Interviewer: The target is a Fis family transcriptional regulator from Glaciecola: MNKTVKKLESNLVRALTVACEQAKLEVSGFEWLTHTAEYSNFPKSLLIRCIFDDDASLHKAKDSAHDLTIIRCIHKALLNAGILLQNPKKHVLFDTEQACEREHEGNWKKRIQTRH

The starting binder is a nanobody, numbered sequentially along its chain: QVQLVETGGGLVQPGGSLRLSCTASGFTVSEHFMRWVRQAPGKGLEWLSGISSRRGSTTYADSVKGRFTISRDNAKNTLYLQMNSLQPDDTAVYFCAAKQKPMVAYSLDEADRAYWGQGTQVTVSS

Structure prediction before any mutation:
Amino acid sequence: MNKTVKKLESNLVRALTVACEQAKLEVSGFEWLTHTAEYSNFPKSLLIRCIFDDDASLHKAKDSAHDLTIIRCIHKALLNAGILLQNPKKHVLFDTEQACEREHEGNWKKRIQTRH
Amino acid sequence: QVQLVETGGGLVQPGGSLRLSCTASGFTVSEHFMRWVRQAPGKGLEWLSGISSRRGSTTYADSVKGRFTISRDNAKNTLYLQMNSLQPDDTAVYFCAAKQKPMVAYSLDEADRAYWGQGTQVTVSS
């Protein structure tokens, strides 16, 4: 699966970059995203973590339904890349830099490996 | 050219106060998650406090909560740490750090990258 997985991941990364750039223009406080996937169970295993600067910005986005805006940006970009998600909401998680600082001293590798 | 310069360290008696400054050049402090970290003699790095890039939301380690205050002055592009009720075990080199803004779908190494200052010594002793 080396060459096929590399091509799929490269395609996914390109699509998620488009989604992130668009979402940052539309949603205040949204900073970046990252993904995890098991390519033996793709796209079902795909998880996309959308990171806000702090808890207050994430709360405000959820109160104004801007979290749904991010999900729509992701869904559109993945669809354009030929990646079909039946329920995009199930694949998107939200988190904050502030929570990572508080709980894992700013270490995202540790936070992502210890949380699902 | 990115640079962070800490100042304001020195010798202080137990119970005393100091204010550390961290002046940035090459980037805007309000656009980054900023933090203070210290390293006591023979110890690892200890995270102390952070301030978010937009709202300026603050977070503190339990060991310094109530005694230390992180703040920033955006006009001076400067981060501060006000330290009150200092104790001998607060003796350390104090660093400021700015989290880099990662881009999408990058390695986790990029998420954990930061710019660091050179540090300023704080010594709490009679």
């Amino acid at each position: 699966m080396n060459k096929t997985v590399k091509k799929l991941e490269s395609n996914l990364v390109r699509a998620l970059t488009v989604a992130c750039e668009q979402a940052k223009l539309e949603v205040s406080g949204f900073e970046w995203l990252t993904h995890t996937a098991e390519y033996s169970n793709f796209p079902k295993s795909l998880l996309i973590r959308c990171i806000f600067d702090d808890d207050a910005s994430l709360h405000k986005a959820k109160d104004s339904a801007h979290d749904l805006t991010i999900i729509r940006c992701i869904h559109k970009a993945l669809l354009n890349a030929g990646i079909l998600l039946q329920n995009p909401k199930k694949h998107v998680l939200f988190d904050t830099e502030q929570a990572c600082e508080r709980e894992h001293e700013g270490n995202w590798k540790k936070r992502i490996q210890t949380r699902h | 050219q990115v640079q962070l310069v800490e100042t304001g360290g020195g010798l202080v008696q137990p119970g005393g106060s100091l204010r550390l400054s961290c002046t940035a050049s090459g980037f805007t402090v309000s656009e980054h998650f900023m933090r203070w970290v210290r390293q006591a003699p023979g110890k690892g790095l200890e995270w102390l406090s952070g301030i978010s890039s937009r709202r300026g939301s603050t977070t503190y380690a339990d060991s310094v909560k109530g005694r230390f205050t992180i703040s920033r002055d955006n006009a001076k592009n400067t981060l501060y740490l006000q330290m009150n009720s200092l104790q001998p075990d607060d003796t350390a080199v104090y660093f400021c750090a700015a989290k880099q803004k990662p881009m999408v779908a990058y390695s986790l190494d990029e998420a954990d990258r930061a710019y660091w200052g050179q540090g300023t010594q704080v010594t709490v002793s009679s």

Designer: All structures and binding outcomes here are computed predictions rather than measurements.

Interviewer: What does S52G/R54K do in the binder's CDR2 loop?

Designer: Predicted stability stays about the same, so the starting design remains the baseline. Glycine gives up serine's hydrogen bond to target D54, and lysine loses arginine's salt bridges to target E31 and D53. Binder R55 gains a salt bridge to target D54, which may compensate.

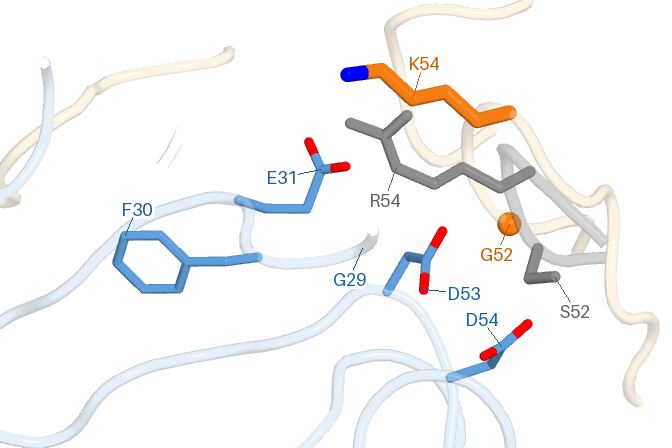
S52G/R54K near target E31, D53 and D54, with old side chains gray, new ones orange and target residues blue. Dashes in these pictures mark polar contacts in a single prediction; the text follows the consensus of the predictions, so the two can differ.

Interviewer: How about Y106T, in CDR3?

Designer: It makes no appreciable difference to predicted stability and isn't kept. Tyrosine only grazes target T34, whereas threonine rests against target V13 on a helix. Other contacts shift both ways: binder K99 gains packing against target W32, while binder P102 loses it.

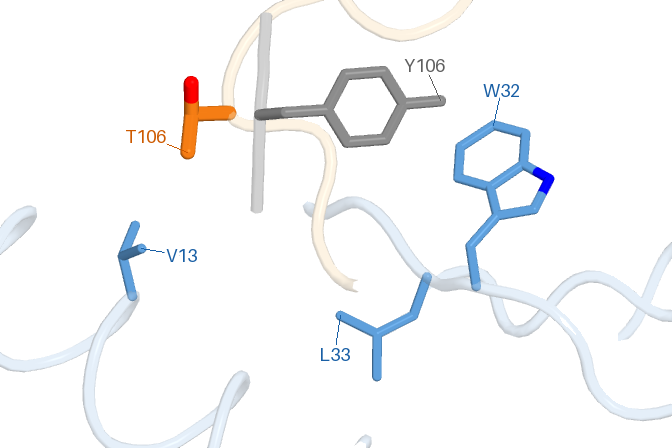
Y106T beside target V13, W32 and L33.

Interviewer: What happens with R55G/M103L?

Designer: This pair is predicted to stabilize the complex and becomes the baseline. In CDR2, glycine removes a positive charge close to target K60 and makes a backbone hydrogen bond to target D53, though binder R54 loses its salt bridge there. In CDR3, where methionine made only glancing contact, leucine settles against the target helix at C20, E21 and K24, and its backbone pairs with that of target L33. Less repulsion and better packing could both contribute.

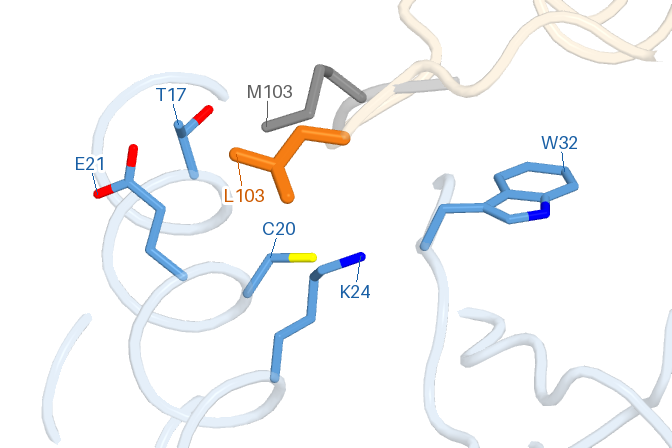
M103L among target C20, E21 and K24.

Interviewer: And P102I, next door in CDR3?

Designer: The swap is predicted to stabilize the complex, so it joins the baseline. Proline skims E31 and W32 on a target strand, while isoleucine packs against W32. Its larger hydrophobic side chain probably makes better use of the tryptophan ring. Binder V104 also picks up contact with target L16.

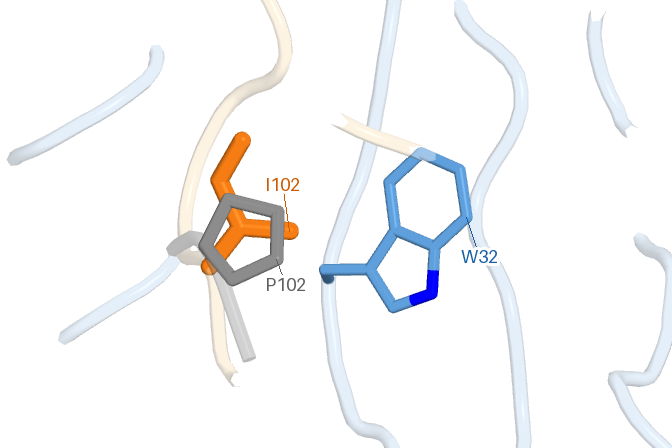
P102I next to target W32.

Interviewer: What about V104S/D109W, both in CDR3?

Designer: Together they are predicted to destabilize the complex, and neither is kept. Valine touches target L16, T17 and L33, but the small, polar serine retains only T17. Tryptophan lies against target K109 without aspartate's salt bridge. Binder L103 also loses its contact with target C20 and its backbone bond to target L33. Either swap could be costly.

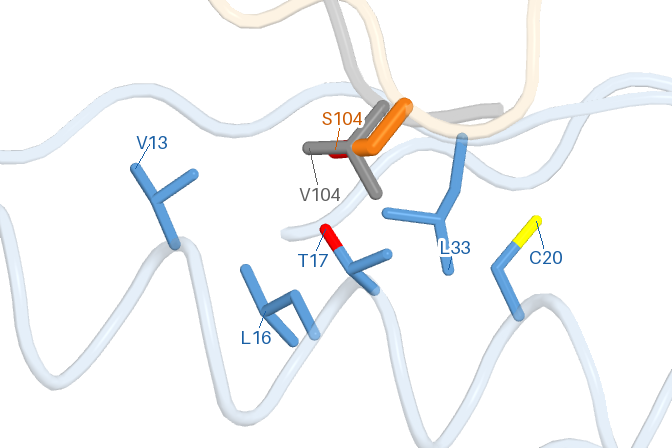
V104S facing target L16, T17 and L33.

Interviewer: How does T28A/Y106T fare?

Designer: It is predicted to stabilize the complex, and both swaps carry forward. In the baseline they replace, binder Y106 hydrogen-bonds to target E9 and touches both E9 and V13; threonine keeps just V13. Binder position 28, in CDR1, has no lasting target contact before or after. These contacts don't explain the gain. Y106T alone was neutral in the starting design, so the difference could lie in T28A or in the changed surroundings.

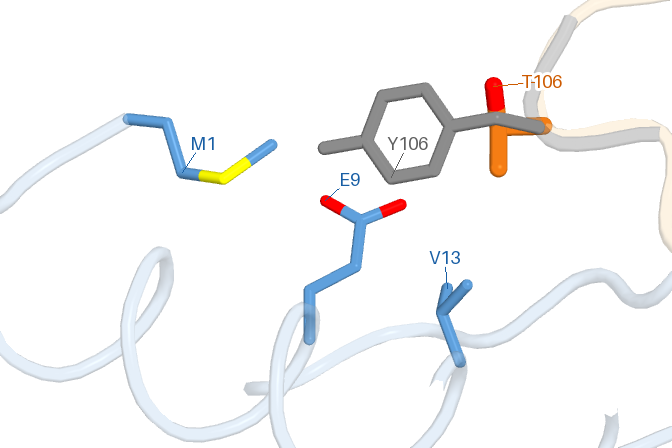
Y106T with target M1, E9 and V13.

Interviewer: What does D109Y do by itself?

Designer: It is predicted to destabilize the complex, so aspartate stays. The salt bridge to target K109 disappears, and tyrosine finds no consistent partner. Binder R54 also loses its salt bridge to target E31. A negative charge opposite that lysine appears more useful than an aromatic ring.

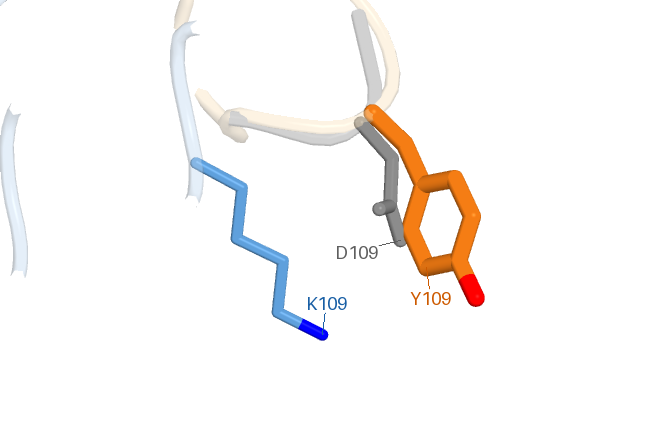
D109Y opposite target K109.

Interviewer: And G50Y/R54N, in CDR2?

Designer: The prediction is a destabilized complex, leaving the baseline unchanged. Tyrosine reaches target Q98 and E101, where glycine hardly made contact. Asparagine hydrogen-bonds to target D53 but lacks arginine's salt bridge to target E31. Binder S52 and G55 also lose their hydrogen bonds to the target's D53–D54 loop, so the added packing may come at the expense of the polar fit nearby.

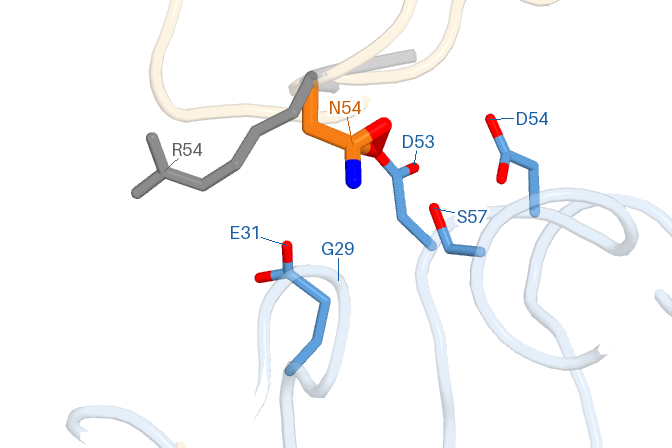
R54N near target E31, D53 and D54.

Interviewer: What comes of T58H/L103W?

Designer: This variant is predicted to destabilize the complex greatly and is dropped. Binder position 58, in CDR2, only brushes target Q98 either way. Tryptophan keeps leucine's contacts with target E21 and K24 and the backbone bond to L33, but loses C20, while binder V104 loses target L16. The ring may be too bulky to sit as leucine does, although the pair doesn't isolate that effect.

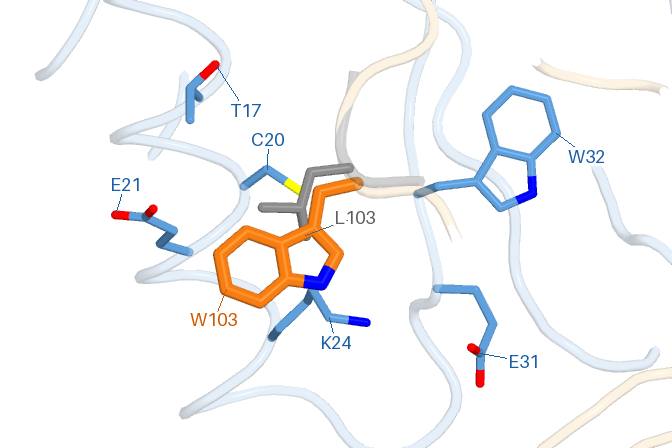
L103W alongside target C20, E21 and K24.

Interviewer: How about S52H/T106M?

Designer: Strong destabilization is predicted, so the baseline holds. Histidine trades serine's hydrogen bond to target D54 for one to the backbone of target D53, and leans on target E97 and Q98. Meanwhile, binder S53 and G55 lose their backbone bonds to D53. Methionine touches target V13 just as threonine does. Crowding in CDR2 is a plausible cause, but methionine could also contribute.

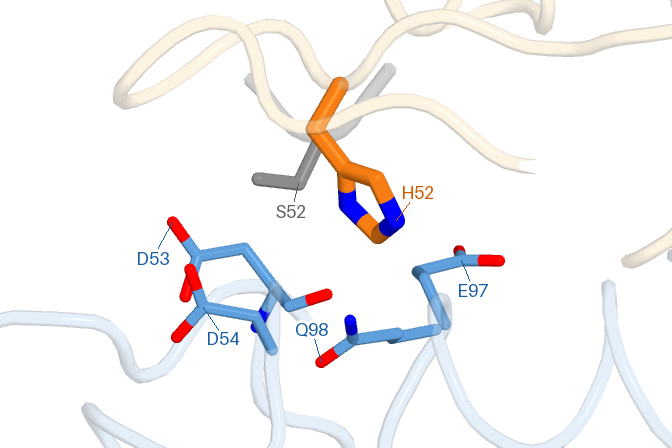
S52H among target D53, D54, E97 and Q98.

Interviewer: What is the outcome for G50N/V104I?

Designer: The pair is predicted to destabilize the complex sharply and isn't adopted. Isoleucine meets the same target residues as valine: L16, T17 and L33. Asparagine makes fuller contact with target E101 than glycine does, but binder framework residue W47 loses its packing against target E101 and E105, and binder T59 also slips off E101. Despite new CDR2 contacts with target D54 and Q98, asparagine may be displacing useful neighbours, or isoleucine may fit less comfortably.

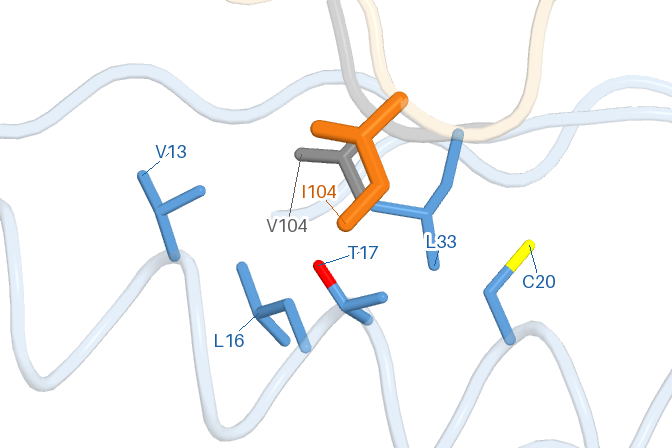
V104I beside target L16, T17 and L33.

Interviewer: And S57Y/V104L?

Designer: It is predicted to destabilize the complex by a large margin, so both swaps are discarded. Leucine keeps target L16 and L33 but exchanges T17 for V13. In CDR2, tyrosine replaces serine's hydrogen bond to target D54 with one to the backbone of target Q98, and binder S52 loses its bond to D54 too. The cost could come from the altered hydrophobic fit, the lost bonds to that aspartate, or both.

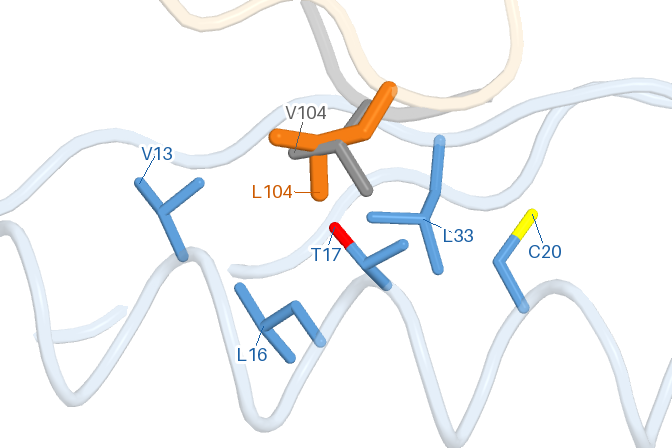
V104L with target V13, L16, T17 and L33.

Interviewer: What happens with T58D/D109Y?

Designer: The complex is predicted to be greatly destabilized, and the baseline stands. Tyrosine again forfeits the salt bridge to target K109. Since D109Y alone costs less, T58D seems to add a penalty, even though position 58 still scarcely reaches target Q98. Binder G55 loses its bond to target D53, and binder T59 its packing against target E101. An extra negative charge may be unwelcome near this acidic surface.

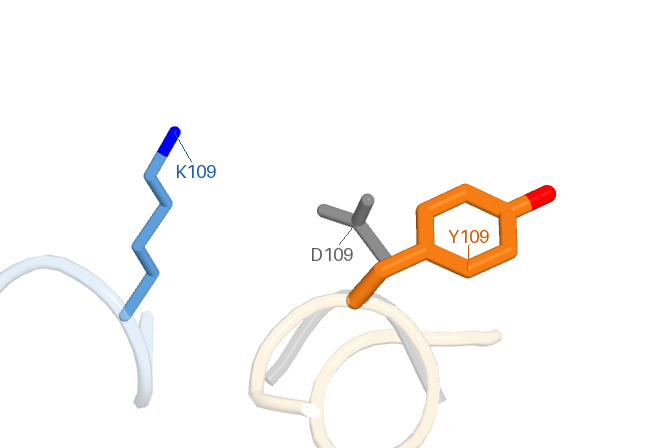
D109Y near target K109.

Interviewer: How does T59R/A111M turn out?

Designer: It is predicted to destabilize the complex severely and is set aside. In CDR2, threonine touches target E101 and R102, whereas arginine keeps only R102 and bonds to its backbone, bringing like charges together. In CDR3, methionine retains alanine's contacts with target W32 and W108 and adds T34 and I112. Repulsion or crowding beside the tryptophans might outweigh those additions.

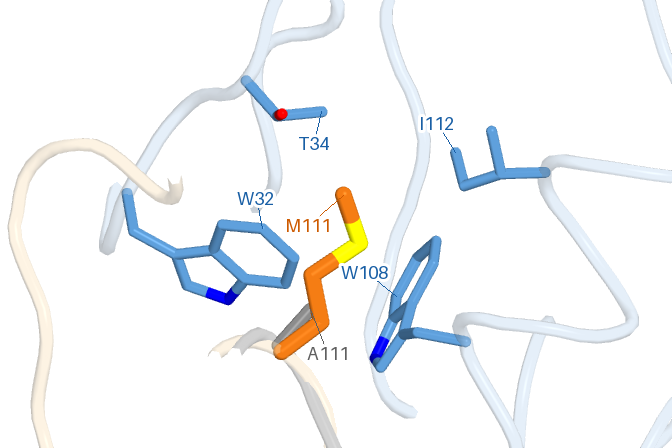
A111M among target W32, T34, W108 and I112.

Interviewer: What about I102P/D112N, in CDR3?

Designer: A large destabilization is predicted, so neither swap stays. Proline gives up the packing against target W32, undoing a swap that helped on its own. Asparagine still touches target N107 and W108 and adds a hydrogen bond to N107, but loses aspartate's bond to the backbone of target K109. A carboxylate probably suits these backbone groups at the start of a helix better, though its share of the effect is unknown.

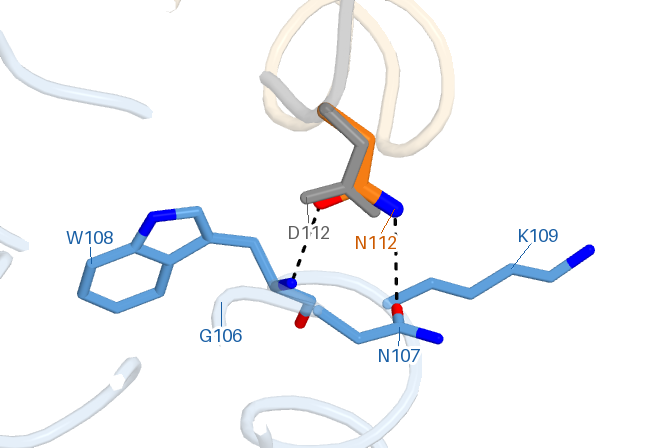
D112N beside target N107, W108 and K109.

Interviewer: And R54Y alone?

Designer: Predicted stability is essentially unchanged, and the baseline keeps arginine. Tyrosine loses the salt bridge to target E31, preserves the backbone bond to target D53, and lies against target S28, G29, D53 and S57. The broader packing seems to offset the missing charge pair.

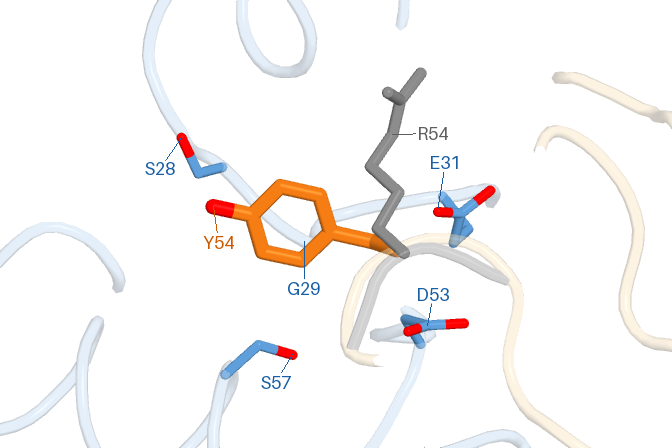
R54Y with target S28, G29, E31, D53 and S57.

Interviewer: What does T59N/D112F do?

Designer: This variant is predicted to destabilize the complex and isn't kept. Asparagine exchanges threonine's packing against target E101 and R102 for hydrogen bonds to target Q98. Phenylalanine touches target G106 and N107, but its ring cannot replace aspartate's bonds to the backbone of target W108 and K109. Binder D109 also loses its salt bridge, so weaker polar anchoring is a plausible part of the cost.

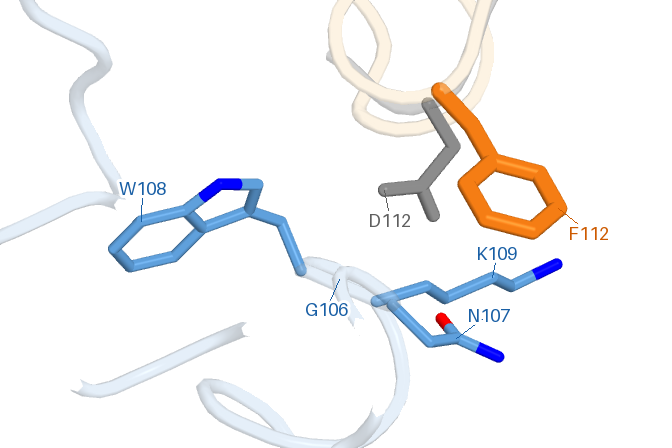
D112F near target G106, N107, W108 and K109.

Interviewer: Which design comes out best overall?

Designer: The one carrying T28A/R55G/P102I/M103L/Y106T. It is predicted to form a far more stable complex than the starting design, and its interface is modelled with confidence.

Its sequence is: QVQLVETGGGLVQPGGSLRLSCTASGFAVSEHFMRWVRQAPGKGLEWLSGISSRGGSTTYADSVKGRFTISRDNAKNTLYLQMNSLQPDDTAVYFCAAKQKILVATSLDEADRAYWGQGTQVTVSS

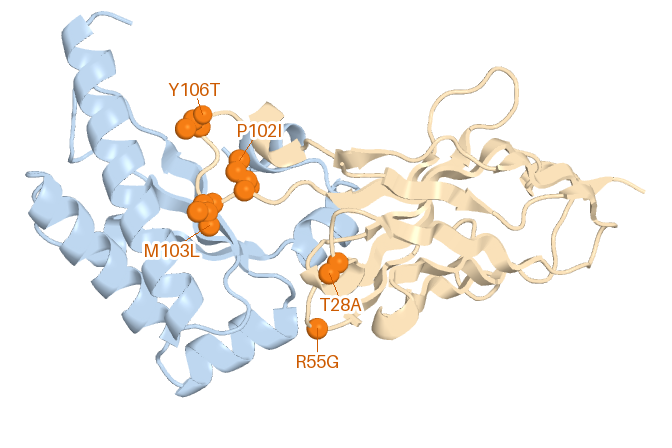
The whole final complex, with the target pale blue, the binder pale orange and side chains that differ from the start as orange spheres.

Interviewer: So what does this target want from a binder?

Designer: The predictions favor a CDR3 that pairs its backbone with target L33 and offers hydrophobic side chains of moderate size: I102 against target W32, L103 along target C20, E21 and K24, and V104 against target L16, T17 and L33. Compact binder T106 and A111 fill out that surface. Of these, only I102 shows a benefit in isolation. Further along, the predictions favor acidic residues, with binder D109 opposite target K109 and binder D112 bonding to the backbone of target W108 and K109.

In CDR2, they favor small residues, binder S52, S53, G55 and S57, hydrogen-bonding to target D53 and D54, while binder position 54 tolerates either arginine or tyrosine. Binder F33, R35, W47, T59 and K99 cover the target helix around E97 and E101, with R35 and K99 supplying positive charge.

The predictions argue against removing those CDR3 aspartates, adding a negative charge at binder position 58, replacing V104, or adding bulk at binder positions 50, 52, 57, 59, 103 and 111. Most of these cautions rest on paired swaps, but together they suggest preserving the existing hydrogen bonds and close fit before reaching for more contact.